# Changing a nanobody against a GIY-YIG nuclease family protein from Vibrio

The target, possibly one domain of the full protein: MRFSDILDIFEREFKPLLGKFCHYNLSVQEAIDTQDDYIWHPGVYVWFHPKDGVLRVGRSLSNSRKRSLEHVGHNTGGLIKEYAQDSETRIFLFNVKDISDYHWVASLEIYFENELNPVLKAGRQG

The starting nanobody binder, numbered sequentially rather than by an antibody scheme: DVQLVESGGGLVQPGGSLRLSCAASESDFSSYGQAWYRQGPGEQRELVAVILRKGKINYADSVKGRFTISRDNAKNMVYLLMSNLRPEDTAVYYCNRASYGPWGQGTQVTVSS

Modelled complex:
């Protein structure tokens, strides 16, 4: 599985909404450092490793990049902290361009949780 | 080309047990996370259990406490020990990399009285 496969899954159900989203494919360091107009927006984040697959799917209704990186700084995550030190680890962000579109973020997170089969399942979210 | 051969499926009564096996042909098997998936009639394929390359294990909530995943890197094998089987466990079971590679044919598990 690659980022392009996740884009295909996104477009399969979210095709009418493509213009409302932007997406990022970042190393952990790029997630820390990237400056862009939409990087601070509500969105869905995906932690990914090319050899272990989708590790975690989550969302923030305010700032997806910040929320994704909080898992590195907390001892409660364990697995994400370990993968944050791996140079092959990727963080994908799917952010809304207009912050008022945050309701689509919630829908996308549920869809991705079901389609991507993350290693850390969202039993916490239910 | 990566080949995955699932085996060990069959017909079993509720409460029964089965052990599924997955033989992988790839020389770098130990460098990848491995997982079991299942697809029931009319359903999407879902993750059942995963064992990452560093040994971390996770299960779908529906199978926790009943199923056990393991791997033997020397033999390029992944196993799924299924206990206390229920009718809702009826599915075709597939093994694959947790990062996905080509799919095998799967092995049918049918839990029926």
């Amino acid at each position: 599985m690659r980022f392009s496969d996740i884009l295909d899954i996104f477009e399969r159900e979210f095709k009418p909404l493509l213009g409302k989203f932007c997406h990022y494919n970042l190393s952990v360091q790029e997630a820390i450092d990237t400056q862009d107009d939409y990087i601070w927006h509500p969105g869905v984040y995906v932690w990914f490793h090319p050899k272990d697959g989708v590790l975690r799917v989550g969302r923030s209704l305010s700032n997806s990049r910040k929320r994704s990186l909080e898992h590195v700084g907390h001892n409660t995550g364990g697995l994400i902290k370990e993968y944050a030190q791996d140079s092959e680890t990727r963080i994908f962000l799917f952010n809304v361009k207009d912050i008022s579109d945050y309701h689509w973020v919630a829908s996308l997170e549920i869809y991705f949780e079901n389609e991507l089969n993350p290693v850390l399942k969202a039993g916490r979210q239910g | 080309d990566v080949q995955l051969v699932e085996s060990g499926g069959g017909l079993v009564q509720p409460g029964g047990s089965l052990r599924l096996s997955c033989a992988a042909s790839e020389s770098d098997f130990s460098s990848y996370g491995q997982a079991w998936y299942r697809q029931g009639p009319g359903e999407q394929r879902e993750l059942v259990a995963v064992i990452l390359r560093k040994g971390k294990i996770n299960y779908a909530d529906s199978v926790k406490g009943r199923f056990t995943i393991s791997r033997d890197n020397a033999k390029n094998m992944v196993y799924l020990l299924m206990s206390n089987l229920r009718p809702e466990d009826t599915a075709v079971y597939y093994c694959n990399r947790a990062s996905y590679g080509p799919w095998g044919q799967g092995t049918q598990v049918t839990v029926s009285s």

All structures and effects on binding here were computed, and none was measured at the bench.

## 1. Leucine 52 to isoleucine

We began in the binder's CDR2, changing leucine 52 to isoleucine. The leucine nestled against the target's Asp52 and Val119, and against Leu79 and Tyr83 on a helix.

Predicted binding was reduced, and the model could not place the binder reliably. Isoleucine is just as greasy but branches closer to the backbone, so shape probably mattered here.

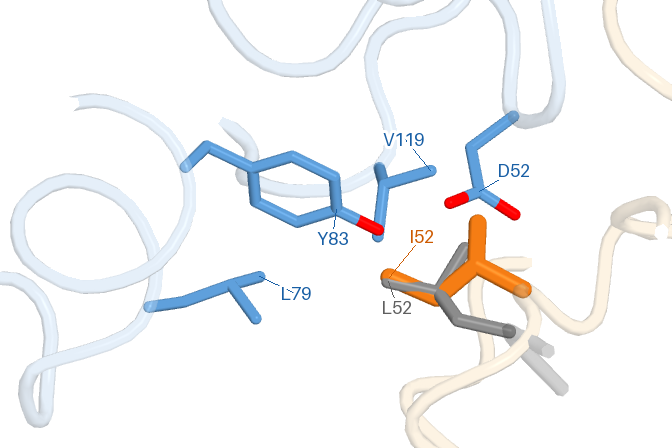
Leucine 52 to isoleucine near Asp52, Leu79, Tyr83 and Val119, with the old side chain gray, the new one orange and target residues blue. Dashes in these pictures mark polar contacts in a single prediction; a bond that most other predictions lack is treated as absent in the text.

## 2. Leucine 52 to glutamine

Back on the starting design, we changed leucine 52 to glutamine, at that same largely hydrophobic patch of the target.

The modelled interaction got much weaker, with no dependable pose. A polar amide was likely a poor substitute for leucine's forked hydrocarbon tip.

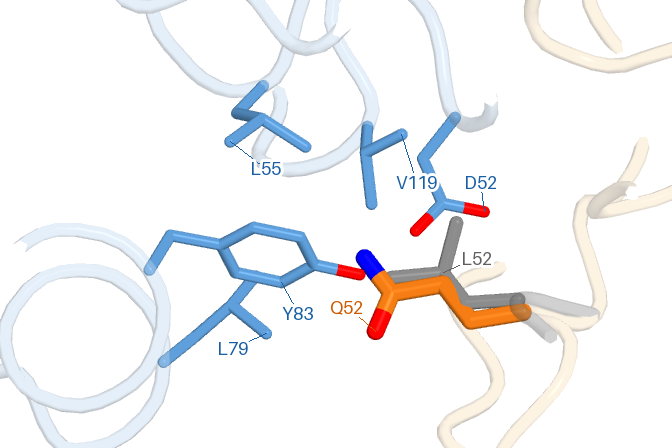
Leucine 52 to glutamine, overlaid on the earlier pose, near the target's Leu79, Tyr83 and Val119.

## 3. Asparagine 58 to aspartate

Farther along CDR2 came asparagine 58 to aspartate. The asparagine lay against the target's Val119 and hydrogen-bonded to its backbone.

Computed binding went down sharply, and the binder's placement became uncertain. Aspartate cannot donate a hydrogen bond, and its short side chain may have held a charge awkwardly close to the target's backbone.

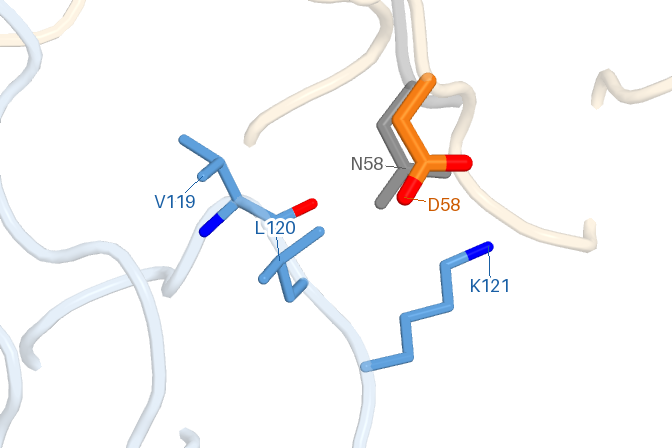
Asparagine 58 to aspartate beside the target's Val119, Leu120 and Lys121.

## 4. Leucine 52 to methionine

This candidate changed leucine 52 to methionine, again at the binder's contact with the target's Asp52, Leu79, Tyr83 and Val119.

The modelled interface deteriorated badly, leaving no trustworthy arrangement to inspect. Methionine is hydrophobic but long and unbranched, which suggested that greasiness alone was not enough.

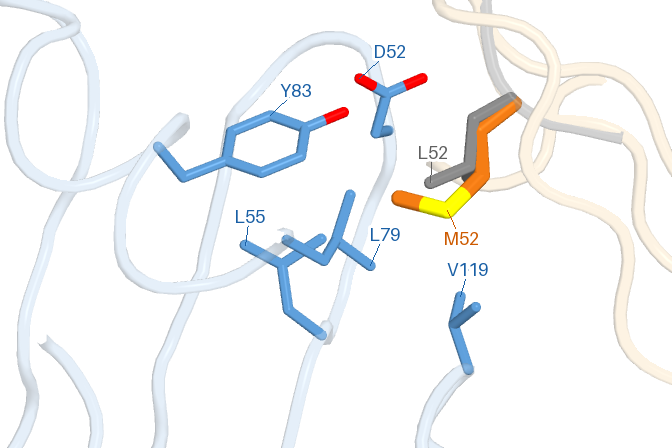
Leucine 52 to methionine among the target's Asp52, Leu55, Leu79, Tyr83 and Val119.

## 5. Leucine 52 to proline

What about leucine 52 to proline? Remember that this binder leucine bridged the target's helix and its Val119 loop.

The change was predicted to be strongly deleterious, and the model found no convincing pose. Proline probably lacked the reach to span the patch, and may also have distorted CDR2.

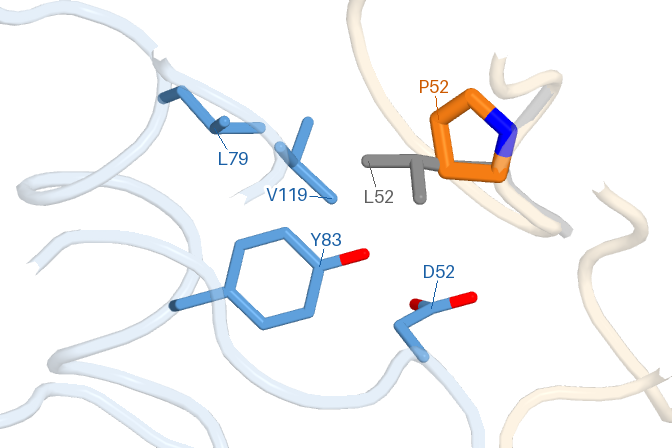
Leucine 52 to proline, superimposed on the earlier pose, with the target's Leu79, Tyr83 and Val119.

## 6. Alanine 98 to phenylalanine

We moved to CDR3 for alanine 98 to phenylalanine. The alanine's methyl group touched the target's Asp52, on a strand.

Predicted binding was greatly reduced, and the docking was unreliable. A rigid ring with no hydrogen-bonding groups presumably suited this polar spot poorly.

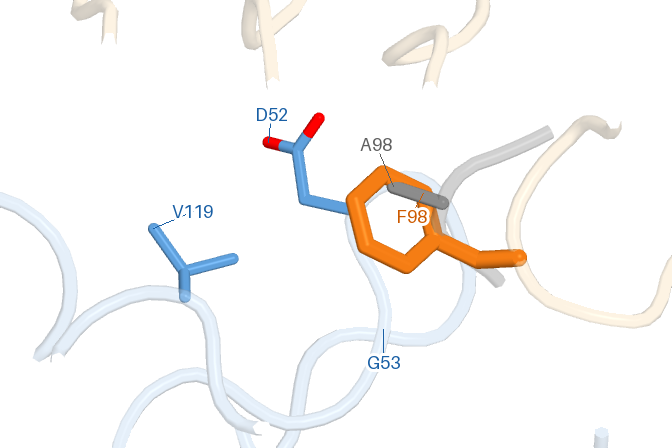
Alanine 98 to phenylalanine, set on the earlier pose, near the target's Asp52, Gly53 and Val119.

## 7. Serine 99 to tryptophan

Next door, we changed serine 99 to tryptophan. The serine made a backbone-to-backbone hydrogen bond with the target's Met1, bonded to the backbone of Pro50 and rested against Lys51.

Computed binding fell a long way, and no pose could be trusted. Tucked so close to the target's main chain, this position may have had no room for an indole.

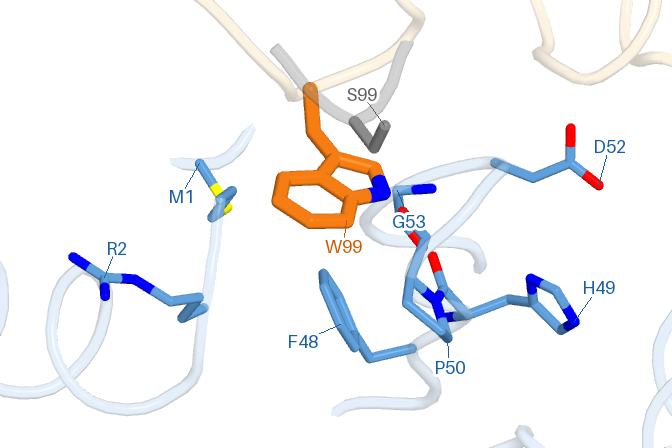
Serine 99 to tryptophan, overlaid on the earlier pose, near the target's Met1, His49, Pro50 and Asp52.

## 8. Tyrosine 32 to aspartate

In CDR1, the change was tyrosine 32 to aspartate. The tyrosine lay against Lys51, in a target loop.

The modelled interaction became far weaker, without a well-defined complex. You might expect an acid to suit a lysine, but the ring's broad packing surface was probably worth more. The running best was still the starting design.

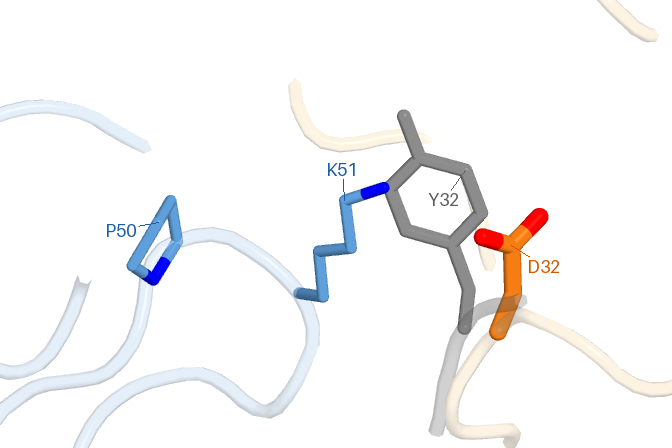
Tyrosine 32 to aspartate, placed on the earlier pose, beside the target's Pro50 and Lys51.

## 9. Alanine 98 to arginine

We returned to CDR3 with alanine 98 to arginine. The alanine's only partner had been the target's Asp52.

Predicted binding was improved, and this candidate became the running best. Arg98 kept that contact and hydrogen-bonded to the target's backbone at Asp52, Val54 and Asn117. The binder's framework Tyr37 also came to rest against Asn117. In exchange, the binder's Ser99 lost its hydrogen bond to Pro50, and Tyr100 lost those to Met1 and Asn117.

Why arginine and not phenylalanine? Both are large, but arginine can bend and offer hydrogen-bond donors to backbone carbonyls, which likely made the difference.

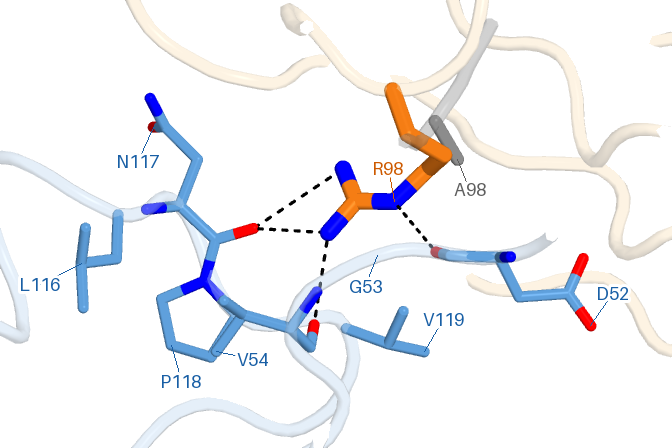
Alanine 98 to arginine among the target's Asp52, Gly53, Val54 and Asn117.

## 10. Leucine 52 to glutamine, with Arg98

With Arg98 in place, we revisited leucine 52 to glutamine. The leucine now touched the target's Asp52, Leu79 and Tyr83.

Once more the modelled interface deteriorated severely, and the pose was in doubt. The new CDR3 bonds apparently could not make up for losing leucine's fit.

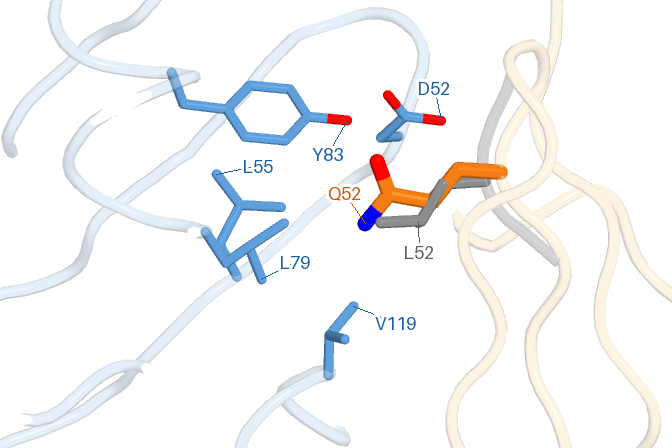
Leucine 52 to glutamine, overlaid on the earlier pose, near the target's Asp52, Leu79 and Tyr83.

## 11. Tyrosine 100 to glycine

Then came tyrosine 100 to glycine, at a CDR3 residue that leaned on the target's Met1.

Computed binding went down. The glycine made no lasting contact with the target. In the binder's framework, Tyr37 and Leu47 lost their packing and backbone hydrogen bond, respectively, with the target's Asn117, and Gln44 lost a hydrogen bond to Glu115. The ring may have helped seat this whole side of the nanobody.

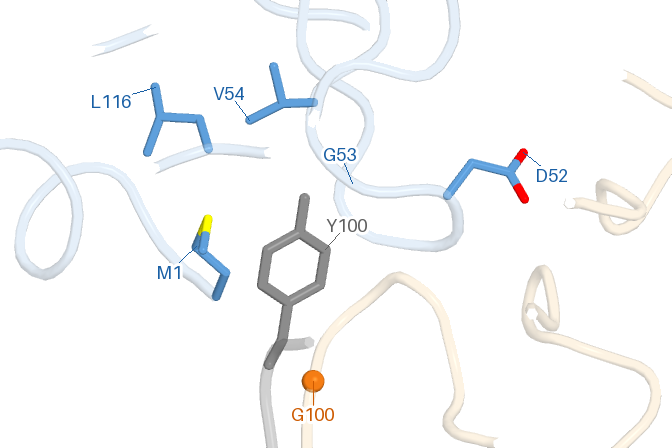
Tyrosine 100 to glycine near the target's Met1, Val54 and Leu116.

## 12. Lysine 56 to histidine

In CDR2, we changed lysine 56 to histidine. The lysine touched Leu79 on the target's helix.

The modelled interaction got stronger, so His56 joined Arg98 in the running best. The histidine kept Leu79 and added both packing and a hydrogen bond with the target's Glu82. A compact ring able to do both jobs plausibly suited this half-greasy, half-acidic surface. The gain came even though the binder's Gln44 and Leu47 lost hydrogen bonds to Glu115 and Asn117, and Asn58 stopped packing against Val119.

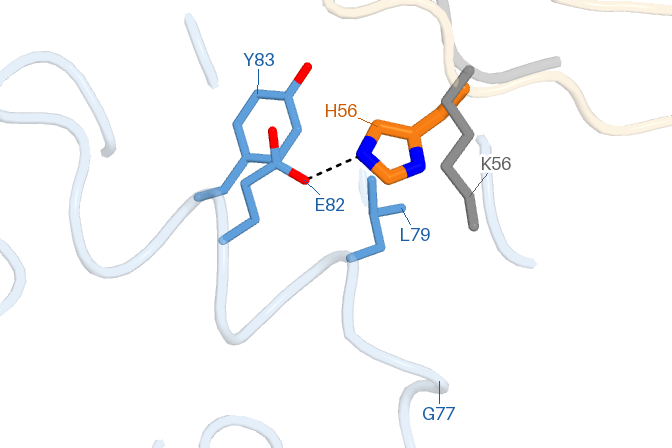
Lysine 56 to histidine beside the target's Leu79, Glu82 and Tyr83.

## 13. Leucine 52 to phenylalanine

On that background we changed leucine 52 to phenylalanine. Here the leucine sat against the target's Asp52, Tyr83 and Val119.

Predicted binding was heavily reduced, and the model settled on no reliable placement. The ring was probably too broad for a space that seemed matched to leucine.

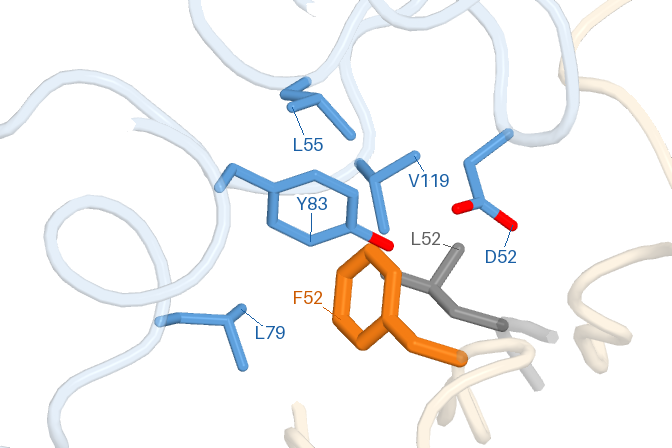
Leucine 52 to phenylalanine among the target's Asp52, Leu79, Tyr83 and Val119.

## 14. Tyrosine 100 to lysine

The next candidate changed tyrosine 100 to lysine, where the binder's ring rested on the target's Met1.

This was predicted to be deleterious. Lys100 still touched Met1 and even formed a salt bridge with the target's Asp5, but the binder's Tyr37 came away from Asn117, just as with glycine. A new ion pair, it seemed, did not replace the ring's support.

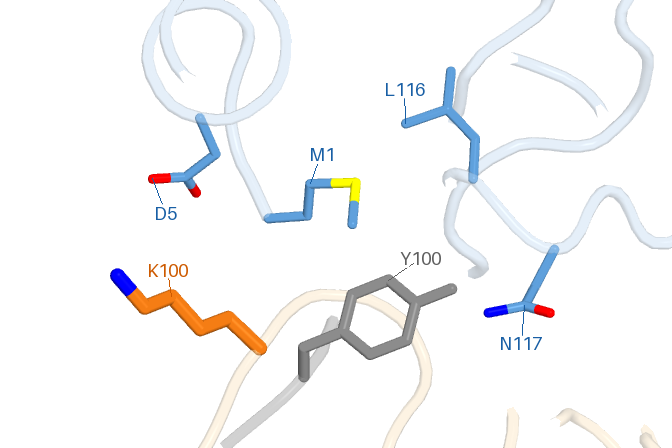
Tyrosine 100 to lysine near the target's Met1, Asp5 and Asn117.

## 15. Glycine 33 to serine

In CDR1, we changed glycine 33 to serine. The glycine's backbone hydrogen-bonded to the backbone of the target's Lys51, and also to Asp52.

Computed binding dropped steeply, and the pose became uncertain. So close an approach may have required glycine's lack of a side chain, or its backbone freedom.

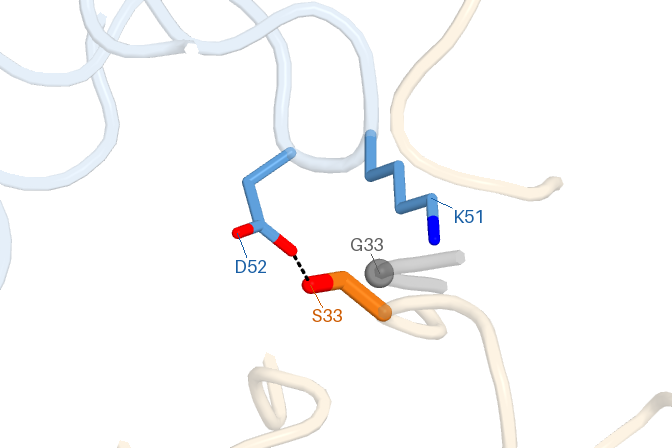
Glycine 33 to serine beside the target's Lys51 and Asp52.

## 16. Arginine 53 to serine

Now consider arginine 53 to serine, in CDR2. The arginine formed salt bridges with the target's Asp52 and Asp86, hydrogen-bonded to His49 and packed against Lys51 and Asp52. Its backbone also bonded to Asp52.

The modelled interface improved, and Ser53 was carried into the running best. The serine kept the backbone bond and added its own hydrogen bond to Asp52. The binder's Lys54 gave up a salt bridge with Glu82 and settled against Asp86, while Leu47 lost touch with Asn117.

The contacts alone did not explain the gain. Perhaps the smaller residue made room for Lys54.

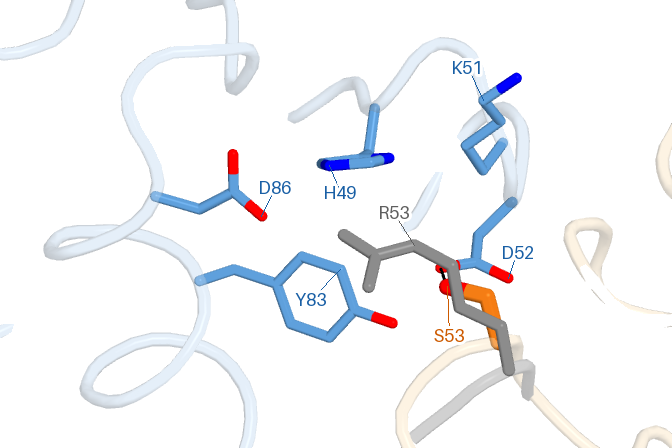
Arginine 53 to serine near the target's His49, Lys51, Asp52 and Asp86.

## 17. Serine 99 to aspartate

We went back to CDR3 for serine 99 to aspartate. By now the serine only grazed the target's Met1 and Leu116.

Predicted binding was essentially unchanged, so the serine stayed. Asp99 made a backbone-to-backbone hydrogen bond with Met1, which needs no particular side chain. Unlike tryptophan, aspartate was probably small enough to be tolerated.

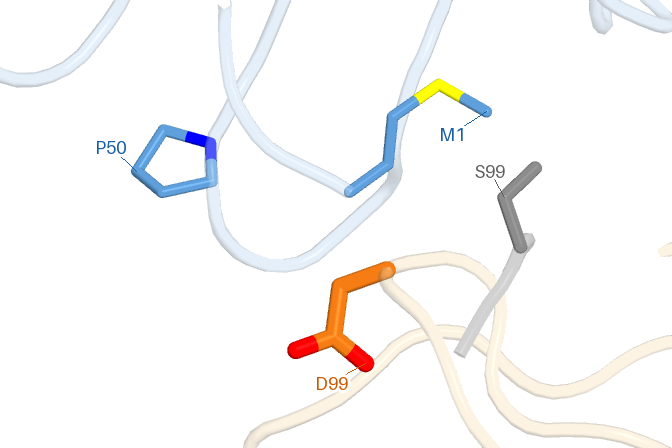
Serine 99 to aspartate, with the old binder overlaid on the new pose, near the target's Met1 and Pro50.

## 18. Asparagine 58 to glutamate

Here we changed asparagine 58 to glutamate. In the running best, this CDR2 asparagine both touched the target's Val119 and hydrogen-bonded to its backbone.

The change was predicted to be about neutral and was not kept. Glu58 retained the packing without the hydrogen bond, so neither that loss nor negative charge alone explained the aspartate result. The longer chain may have let the charge escape, though the binder had also changed in between.

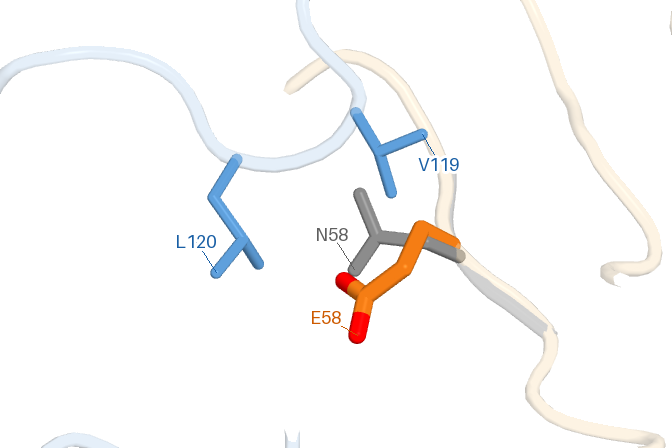
Asparagine 58 to glutamate beside the target's Val119 and Leu120.

## What the target wants from a binder

The best design overall was candidate 16, carrying alanine 98 to arginine, lysine 56 to histidine and arginine 53 to serine. Its predicted binding was greatly improved over the start, and its interface was modelled with confidence.

Its sequence: DVQLVESGGGLVQPGGSLRLSCAASESDFSSYGQAWYRQGPGEQRELVAVILSKGHINYADSVKGRFTISRDNAKNMVYLLMSNLRPEDTAVYYCNRRSYGPWGQGTQVTVSS

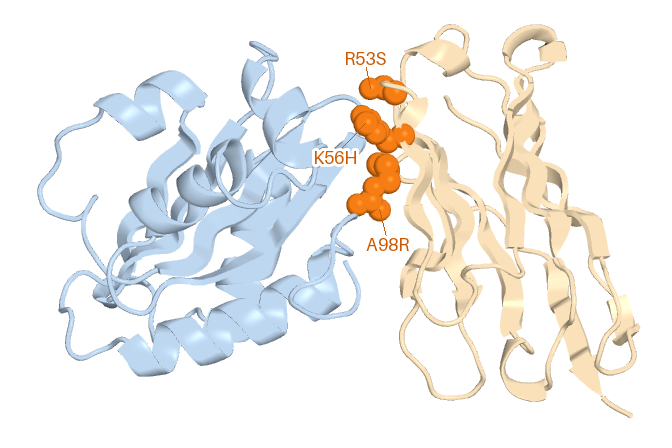
The final complex, with the target pale blue, the binder pale orange and the side chains that differ from the start as orange spheres.

So what did the predictions favor? Around the target's Lys51 and Asp52, they favored a binder with an aromatic Tyr32, a bare Gly33 and a small, hydrogen-bonding Ser53, plus Arg98 reaching the backbone of Asp52, Val54 and Asn117. Along the target's helix, they favored precisely leucine at binder position 52, spanning Leu79, Tyr83 and Val119, and His56 against Glu82. The binder's Lys54 paired with Asp86, Val50 and Asn58 lay against Val119, and Tyr37 met Asn117, perhaps supported by Tyr100.

The predictions argued against every tested replacement for the binder's Leu52, against bulky rings at 98 and 99, and against aspartate at 32 or 58. They also disfavored a side chain at 33 and removing the ring at 100. Throughout, fitted shapes and hydrogen bonds seemed a better guide than salt bridges.